# Designing a nanobody against a DUF4286 protein

The target is a DUF4286 domain-containing protein from the Bacteroidota/Chlorobiota group, and the sequence used may be just one domain of it.

Target sequence: MIIYQVEVTVPQDLVEQWLDYMTSHHIDDVVNTGLFVSSELVRVVDPSWDEHVVFRVRYSCESHDKLSRYRSEFAPALMADHTRIFGDRVSAVRTVTEKVWSTHR

Starting nanobody (VHH): QVQLVESGGGSVQAGGSLRLSCAASGSLSSFKYVGWFRQAPGKEREGVAALLIKFDLPYYANSVKGRFTVSLDNAKNTVYLQMNSLKPEDTALYYCAAARVSSIHPLDPENYDYWGQGTQVTVSA

Co-folded model of the target and the binder:
């Protein structure tokens, strides 16, 4: 299992708008590519800041091949749509992790 | 218009706990933010805790983080502030407030249009 994480820094005045965008269709658009099995959206509570909120969107993917297909075939359009609305006021850092060990699988 | 009525204030010794309630006359789910504010004698009104209602997302002043918890019971149309490990510096008149619009900072009282009458919290050393 591979986790594709997008860590997003959102100015406080955009938090509601960004959450509406992500939860109303954007995350579903990513999952509905068929290349991810699940997603979650979390807020970083520690550390914290007054002027912005940090979120992490995590997409679970079964293989590096499926992630590579997502990033080549779908990601450009989905990222362009996000950038069209939020511009440079919302920034993102992307990481990919592999499961090394877990207690239950 | 919505009416907000606070209750649960009182006197307690330092280290004690209180739970404040704010009953709304209508559904709070139509508002974007609900929050708790306080004003001590000789000081300006300050934000304590707030909740972005749609996402149940809480915000806290640094002075109360880890001690206070804000929550909303949608079925009862009631906002709560659980206050633990109370300090004499927490002594103030506590207000419930609601906002229909997004704000730059949820703890800024200038962003709130609907206010309760307040409930007194007194913490003795």
């Amino acid at each position: 299992m591979i986790i594709y994480q997008v860590e997003v820094t959102v100015p406080q005045d955009l938090v509601e708008q960004w959450l509406d965008y992500m939860t109303s269709h954007h995350i579903d658009d990513v999952v509905n590519t068929g290349l991810f099995v699940s997603s979650e959206l979390v807020r970083v509570v520690d550390p914290s800041w007054d002027e912005h909120v940090v979120f992490r969107v995590r997409y679970s993917c079964e293989s590096h091949d499926k992630l590579s297909r997502y990033r080549s075939e779908f990601a450009p359009a989905l990222m362009a749509d996000h950038t069209r609305i939020f511009g440079d006021r919302v920034s993102a850092v992307r990481t990919v992790t592999e499961k090394v060990w877990s207690t239950h699988r | 218009q919505v009416q907000l009525v606070e209750s649960g204030g009182g006197s307690v010794q330092a280290g004690g706990s209180l739970r404040l309630s704010c009953a709304a006359s209508g559904s709070l789910s139509s508002f974007k933010y609900v929050g708790w504010f306080r004003q001590a004698p000789g000081k300006e009104r300050e934000g304590v805790a707030a909740l972005l209602i749609k996402f149940d997302l809480p915000y806290y002043a640094n002075s109360v983080k880890g001690r206070f918890t804000v929550s909303l019971d949608n079925a009862k149309n009631t906002v709560y502030l659980q206050m633990n490990s109370l300090k004499p510096e927490d002594t103030a008149l506590y207000y419930c407030a609601a906002a229909r619009v997004s704000s730059i900072h949820p703890l800024d009282p200038e962003n709130y249009d609907y206010w309760g009458q307040g409930t007194q919290v007194t913490v003795s050393a």

The site combines helical target residues (Q12, D13, V15, E16, L19, D20, T23) with strand residues (R43, V53, F55) and loop residues (W49, D50). Numbering runs sequentially along each chain, without an antibody scheme, and every mutation is in the nanobody. All structures and binding effects here are model predictions, not experimental findings.

## Mutant 1

Problem: What does L57T, in CDR2, do to the starting design?

Solution: It is predicted to be severely damaging. Nanobody L57 packs against target R43, whereas the mutant has no reliable pose. Threonine may be too short to reach the same surface.

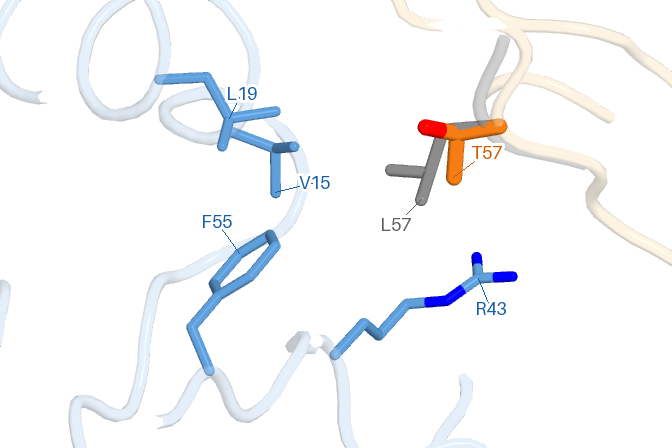
L57T overlaid on the earlier pose near target V15, L19, R43 and F55, with the old side chain gray, the new one orange and target residues blue. Only one of the repeated predictions is pictured each time, with dashes for its possible hydrogen bonds; only those that persist from model to model count as bonds in the text.

## Mutant 2

Problem: How does Y33L in CDR1 fare together with L57Y?

Solution: The model predicts heavy damage. Nanobody Y33 only grazes target Q12, while L57 rests on target R43. With one ring removed and another added, no convincing complex forms, and either mutation could be responsible.

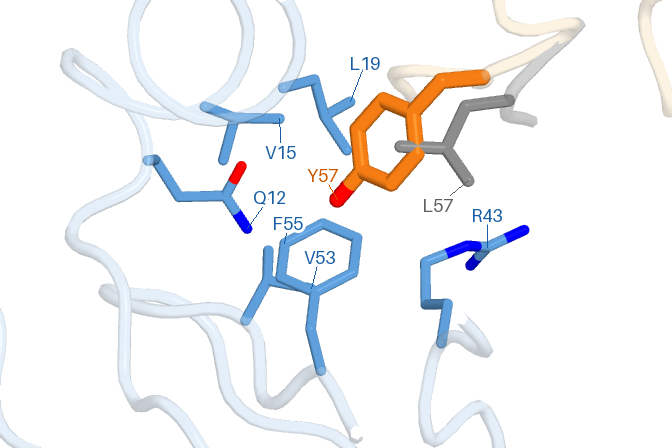
L57Y near target V15, R43, V53 and F55.

## Mutant 3

Problem: What if CDR2 takes two asparagines, F55N and L57N?

Solution: This pair is predicted to be very damaging. Nanobody F55 covers target L19, D20 and T23, and L57 meets target R43. Small amides offer much less nonpolar surface, which may explain why the pose becomes uncertain.

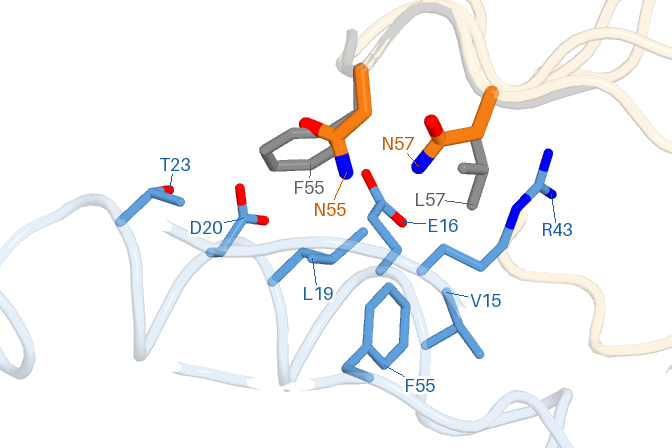
F55N and L57N overlaid on the earlier pose near target L19, D20, T23 and R43.

## Mutant 4

Problem: What is the effect of F55L alone?

Solution: Severe damage is predicted. The phenylalanine ring lies across target L19, D20 and T23, and with leucine the model cannot place the nanobody reliably. Being hydrophobic is apparently not enough here.

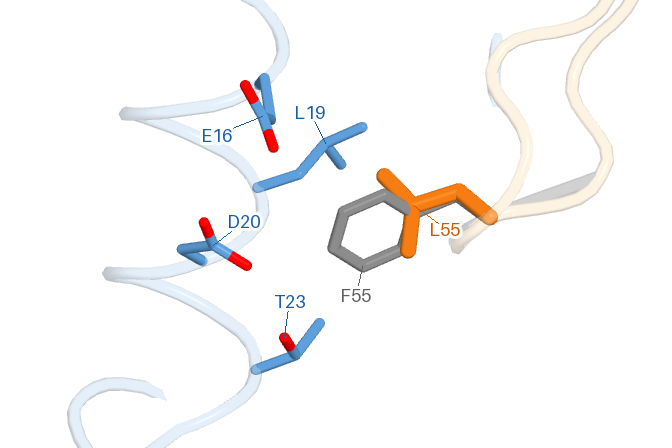
F55L overlaid on the earlier pose near target L19, D20 and T23.

## Mutant 5

Problem: How do F55Y and the CDR3 mutation H105F perform?

Solution: They are predicted to be damaging, though less so than the earlier mutants. Nanobody F55 packs on the target helix and H105 on target D50. Both positions stay aromatic, yet no dependable pose remains to show which change hurts.

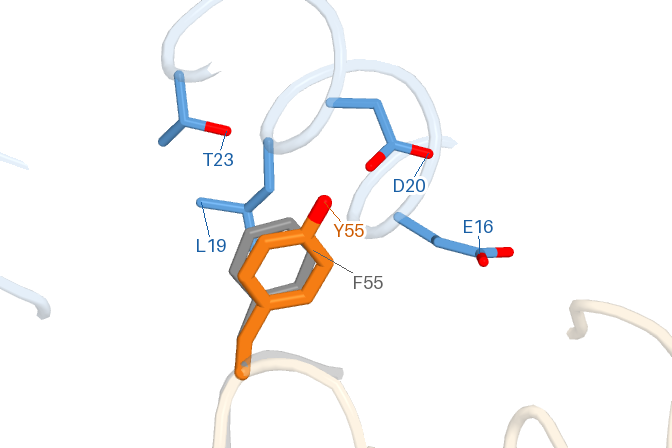
F55Y overlaid on the earlier pose near target L19, D20 and T23.

## Mutant 6

Problem: What follows from K54Q and L57A in CDR2, plus P106V in CDR3?

Solution: The combination is predicted to be highly damaging. Glutamine cannot keep nanobody K54's salt bridge to target D20, alanine shortens the side chain against target R43, and valine replaces a rigid proline against target Q12. Any of these could unsettle the pose.

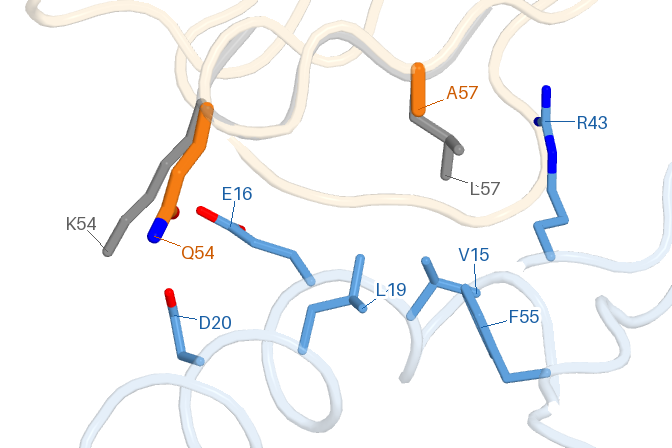
K54Q and L57A overlaid on the earlier pose near target D20 and R43.

## Mutant 7

Problem: How does CDR2 respond to K54N, F55I and L57E?

Solution: The predicted effect is severely damaging, with no credible pose. The lysine paired with target D20 and the ring on target L19 both disappear. Glutamate might attract target R43, but the mutant shows no sign of that benefit.

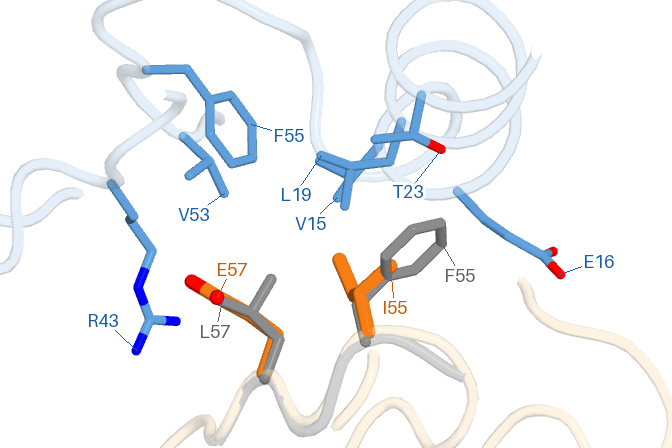
F55I and L57E overlaid on the earlier pose near target L19, T23 and R43.

## Mutant 8

Problem: What does L52R do in CDR2?

Solution: Arginine is predicted to be very damaging. Nanobody L52 packs against target E16, so a positive charge looks plausible, but the model settles on no complex. The longer side chain may not fit the space leucine fills.

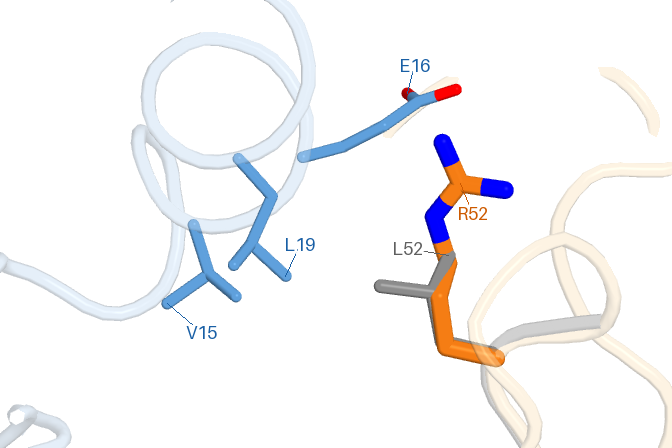
L52R overlaid on the earlier pose near target V15, E16 and L19.

## Mutant 9

Problem: What happens with F55H and, in CDR3, S103P?

Solution: The pair is predicted to be tolerated, with no clear gain, so the starting design stays. Nanobody H55 keeps the packing on target L19, loses that on T23 and hydrogen bonds to D20, which nanobody K54 now also packs against. Proline gives up serine's glancing contact with target Q12 and D13. The new polar contact may offset the lost packing.

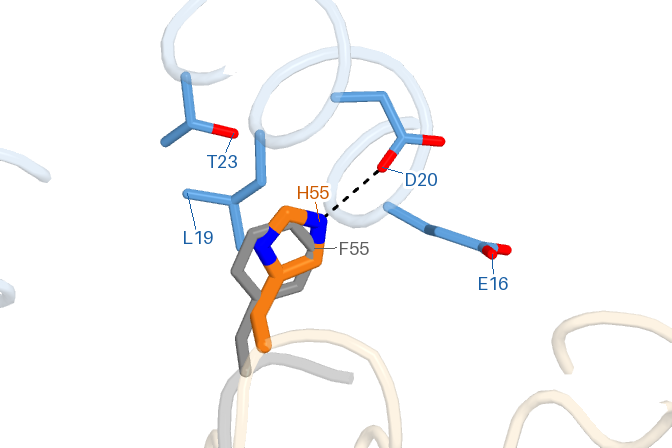
F55H near target L19, D20 and T23.

## Mutant 10

Problem: What is the effect of Y59W in CDR2?

Solution: It is predicted to be advantageous and gives the best design so far. Like tyrosine, tryptophan packs on target Q12 and hydrogen bonds to it, but it also reaches target V15. Nanobody L57 gains contact with target F55 too. The larger ring probably helps by covering more nonpolar surface while still offering a hydrogen bond donor.

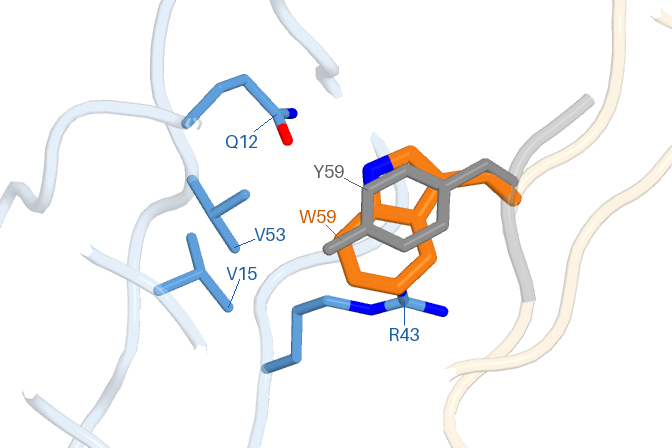
Y59W near target Q12, V15, R43 and V53.

## Mutant 11

Problem: With W59 in place, how does F55K fare?

Solution: The prediction is that it is severely damaging. Lysine could in principle pair with target D20, but no trustworthy pose emerges. A flexible, charged chain seems a poor substitute for the ring over target L19, D20 and T23.

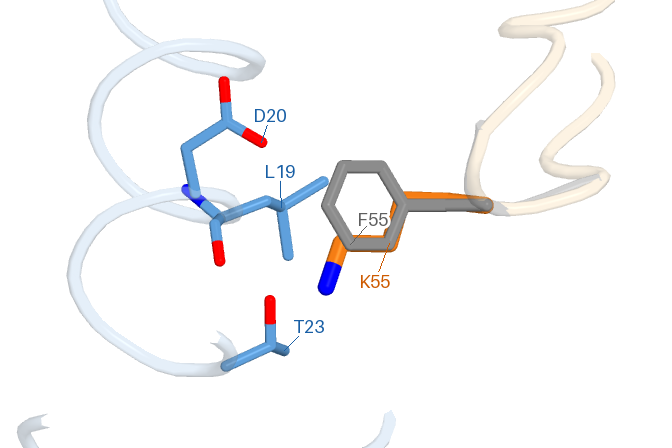
F55K overlaid on the earlier pose near target L19, D20 and T23.

## Mutant 12

Problem: What does H105Y do in CDR3?

Solution: It is predicted to be neutral and is not kept. In the best design so far, nanobody H105 packs on target Q12, whereas tyrosine packs on target D50. One contact appears simply to replace another.

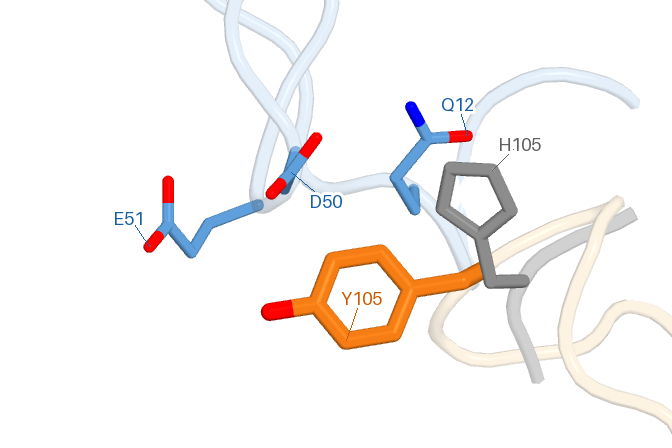
H105Y near target Q12, D50 and E51.

## Mutant 13

Problem: How do L57A, P58D and S103F perform together?

Solution: Together they are predicted to be highly damaging, leaving the pose unresolved. Nanobody L57 packs on target R43 and F55, P58 makes a backbone hydrogen bond to that arginine, and S103 brushes target D13. Lost packing, a looser CDR2 or added CDR3 bulk could each contribute.

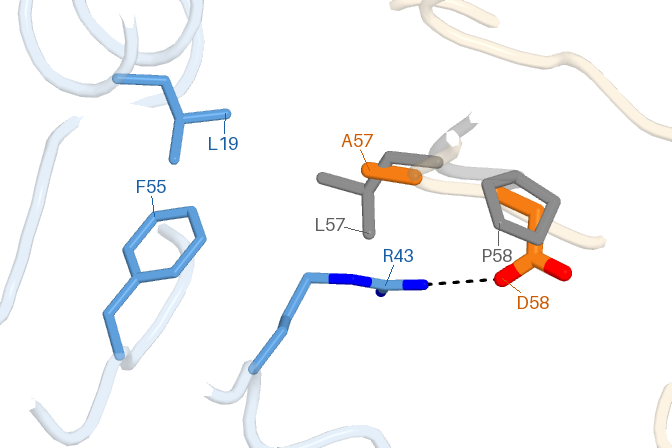
L57A and P58D near target L19, R43 and F55.

## Mutant 14

Problem: What is the effect of F55M?

Solution: Methionine is predicted to be damaging, though a pose survives. It packs on target L19 and D20 but misses T23. Nanobody K54 gains packing on target E16, while L57 loses target F55 and framework K65 loses its hydrogen bond to target S48. A flexible chain seems to replace the ring only partly.

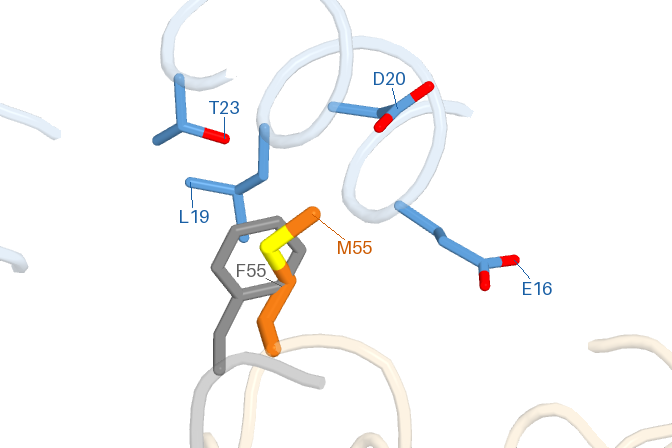
F55M near target E16, L19, D20 and T23.

## Mutant 15

Problem: What happens when L57H is combined with I104T in CDR3?

Solution: The pair is predicted to be advantageous and becomes the best design so far. Where leucine met target R43 and F55, histidine packs on target V15, R43 and V53 and hydrogen bonds to R43. A compact polar ring plausibly suits this mixed surface. Nanobody T104 packs on target D13, where isoleucine had no lasting contact.

The pose also shifts. Nanobody Y33 now packs on and hydrogen bonds to target E16, while K32 stops packing there. The backbone hydrogen bond to target R43 passes from nanobody P58 to D56, and K65 lets go of target S48. Neither mutation can be credited alone.

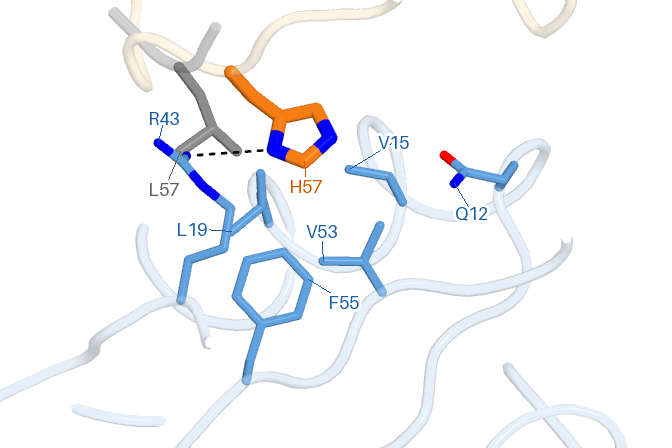
L57H near target V15, R43, V53 and F55.

## Mutant 16

Problem: On this background, how do F55W and the CDR3 mutation V101T fare?

Solution: They are predicted to be severely damaging, and the model finds no secure pose. Nanobody F55 lies on target L19, D20 and T23, while V101 has no regular target contact. The larger ring or a disturbed CDR3 could be at fault.

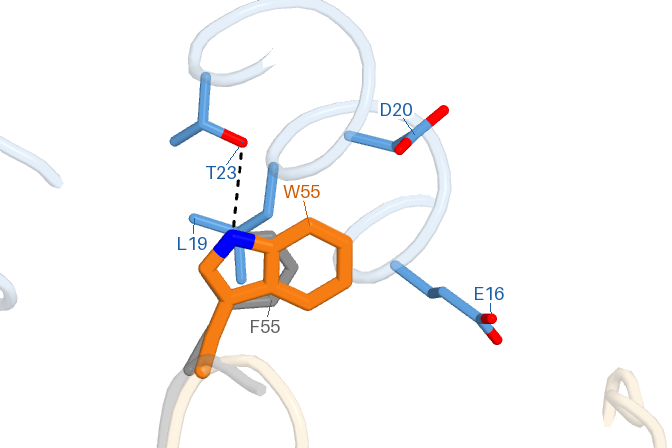
F55W near target E16, L19, D20 and T23.

## Mutant 17

Problem: What do S103R and T104I do to CDR3?

Solution: Heavy damage is predicted. Nanobody S103 now makes a backbone hydrogen bond to target E16, and T104 packs on target D13. Adding arginine and restoring isoleucine leaves no reliable complex, despite the acidic neighbors. The larger side chains may crowd the shifted loop.

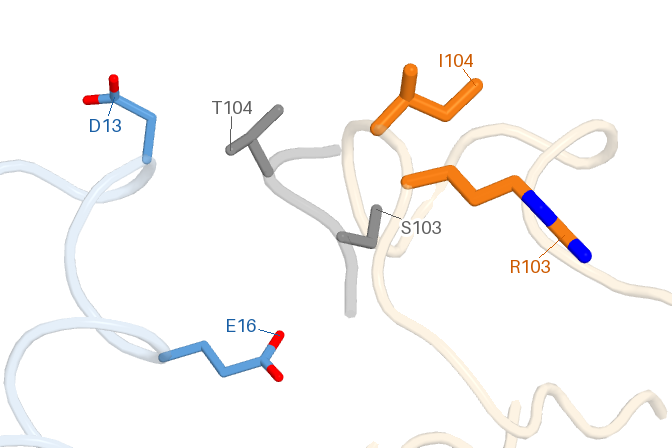
S103R and T104I overlaid on the earlier pose near target D13 and E16.

## Mutant 18

Problem: What is the effect of H57D?

Solution: It is predicted to be severely damaging, with no convincing pose. Aspartate complements the charge of target R43, but probably cannot reproduce histidine's packing on that residue and on target V15 and V53.

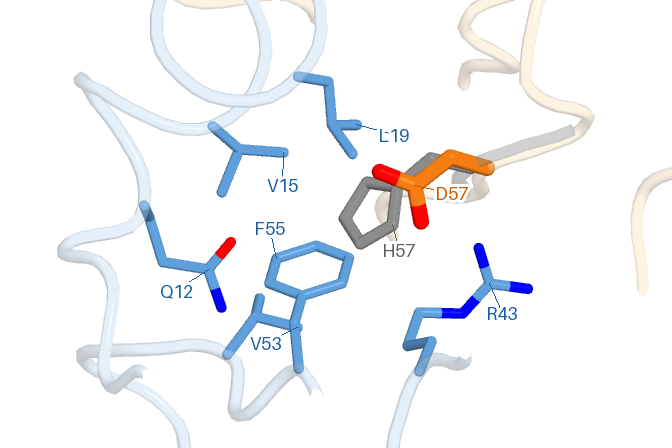
H57D overlaid on the earlier pose near target V15, R43 and V53.

## Mutant 19

Problem: How do F55W, S103M and H105R perform together?

Solution: This set is predicted to be advantageous and is kept. Nanobody W55 retains the packing on target L19, D20 and T23 and adds a hydrogen bond to T23. M103 preserves the backbone bond to target E16, position 105 has no steady contact before or after, and K54 loses its salt bridge to target D20.

Tryptophan's extra bond may help, but F55W also appears in mutant 16. Its value may depend on the accompanying mutations, and the contacts do not explain the difference.

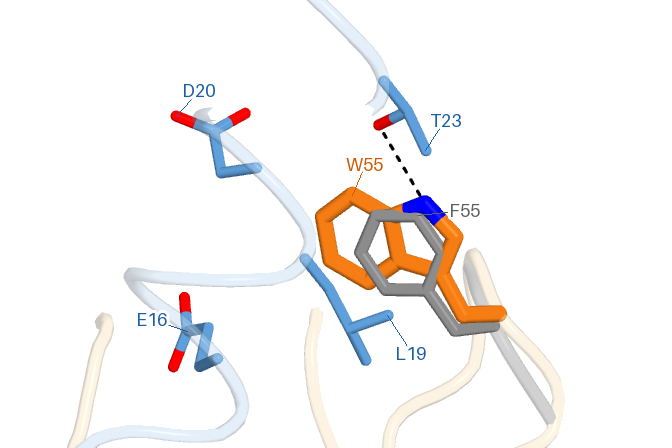
F55W near target E16, L19, D20 and T23.

## The final design

Mutant 19 is the best overall, carrying F55W, L57H, Y59W, S103M, I104T and H105R. It is predicted to be far better than the start, with moderate confidence in its interface.

Final sequence: QVQLVESGGGSVQAGGSLRLSCAASGSLSSFKYVGWFRQAPGKEREGVAALLIKWDHPWYANSVKGRFTVSLDNAKNTVYLQMNSLKPEDTALYYCAAARVSMTRPLDPENYDYWGQGTQVTVSA

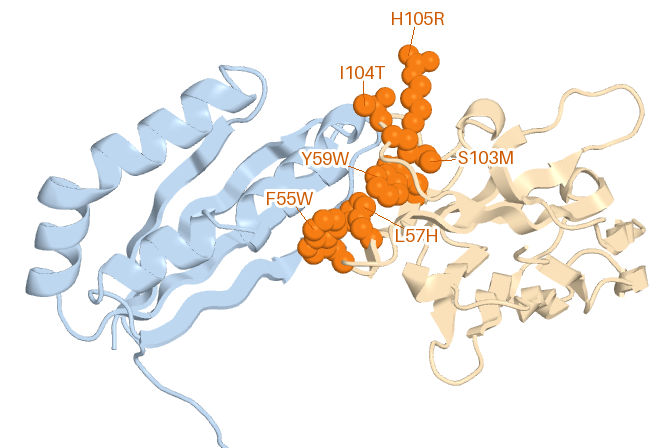
The final complex, with the target pale blue, the nanobody pale orange and side chains that differ from the start as orange spheres.

## What this target wants

The predictions favor rings along CDR2. At nanobody position 55, a flat ring covers target L19, D20 and T23: phenylalanine serves, as do histidine and tryptophan in certain combinations. At 57, histidine combines packing on target V15 and V53 with a hydrogen bond to R43. At 59, tryptophan links target Q12 and V15, the only gain traced to a single mutation.

They also favor surrounding target E16 with nanobody K32's charge, hydrogen bonds from Y33, S102 and the backbone of 103, and packing from L52. Nanobody T104 against target D13, the D56 backbone bond to target R43 and a salt bridge from K65 to target D50 complete the modelled interface. Position 105 appears more permissive.

The predictions argue against non-aromatic side chains at 55, threonine or aspartate at 57, and arginine at 52. Adding an opposite charge beside a charged target residue looks a poor trade here when it replaces a side chain that already packs well.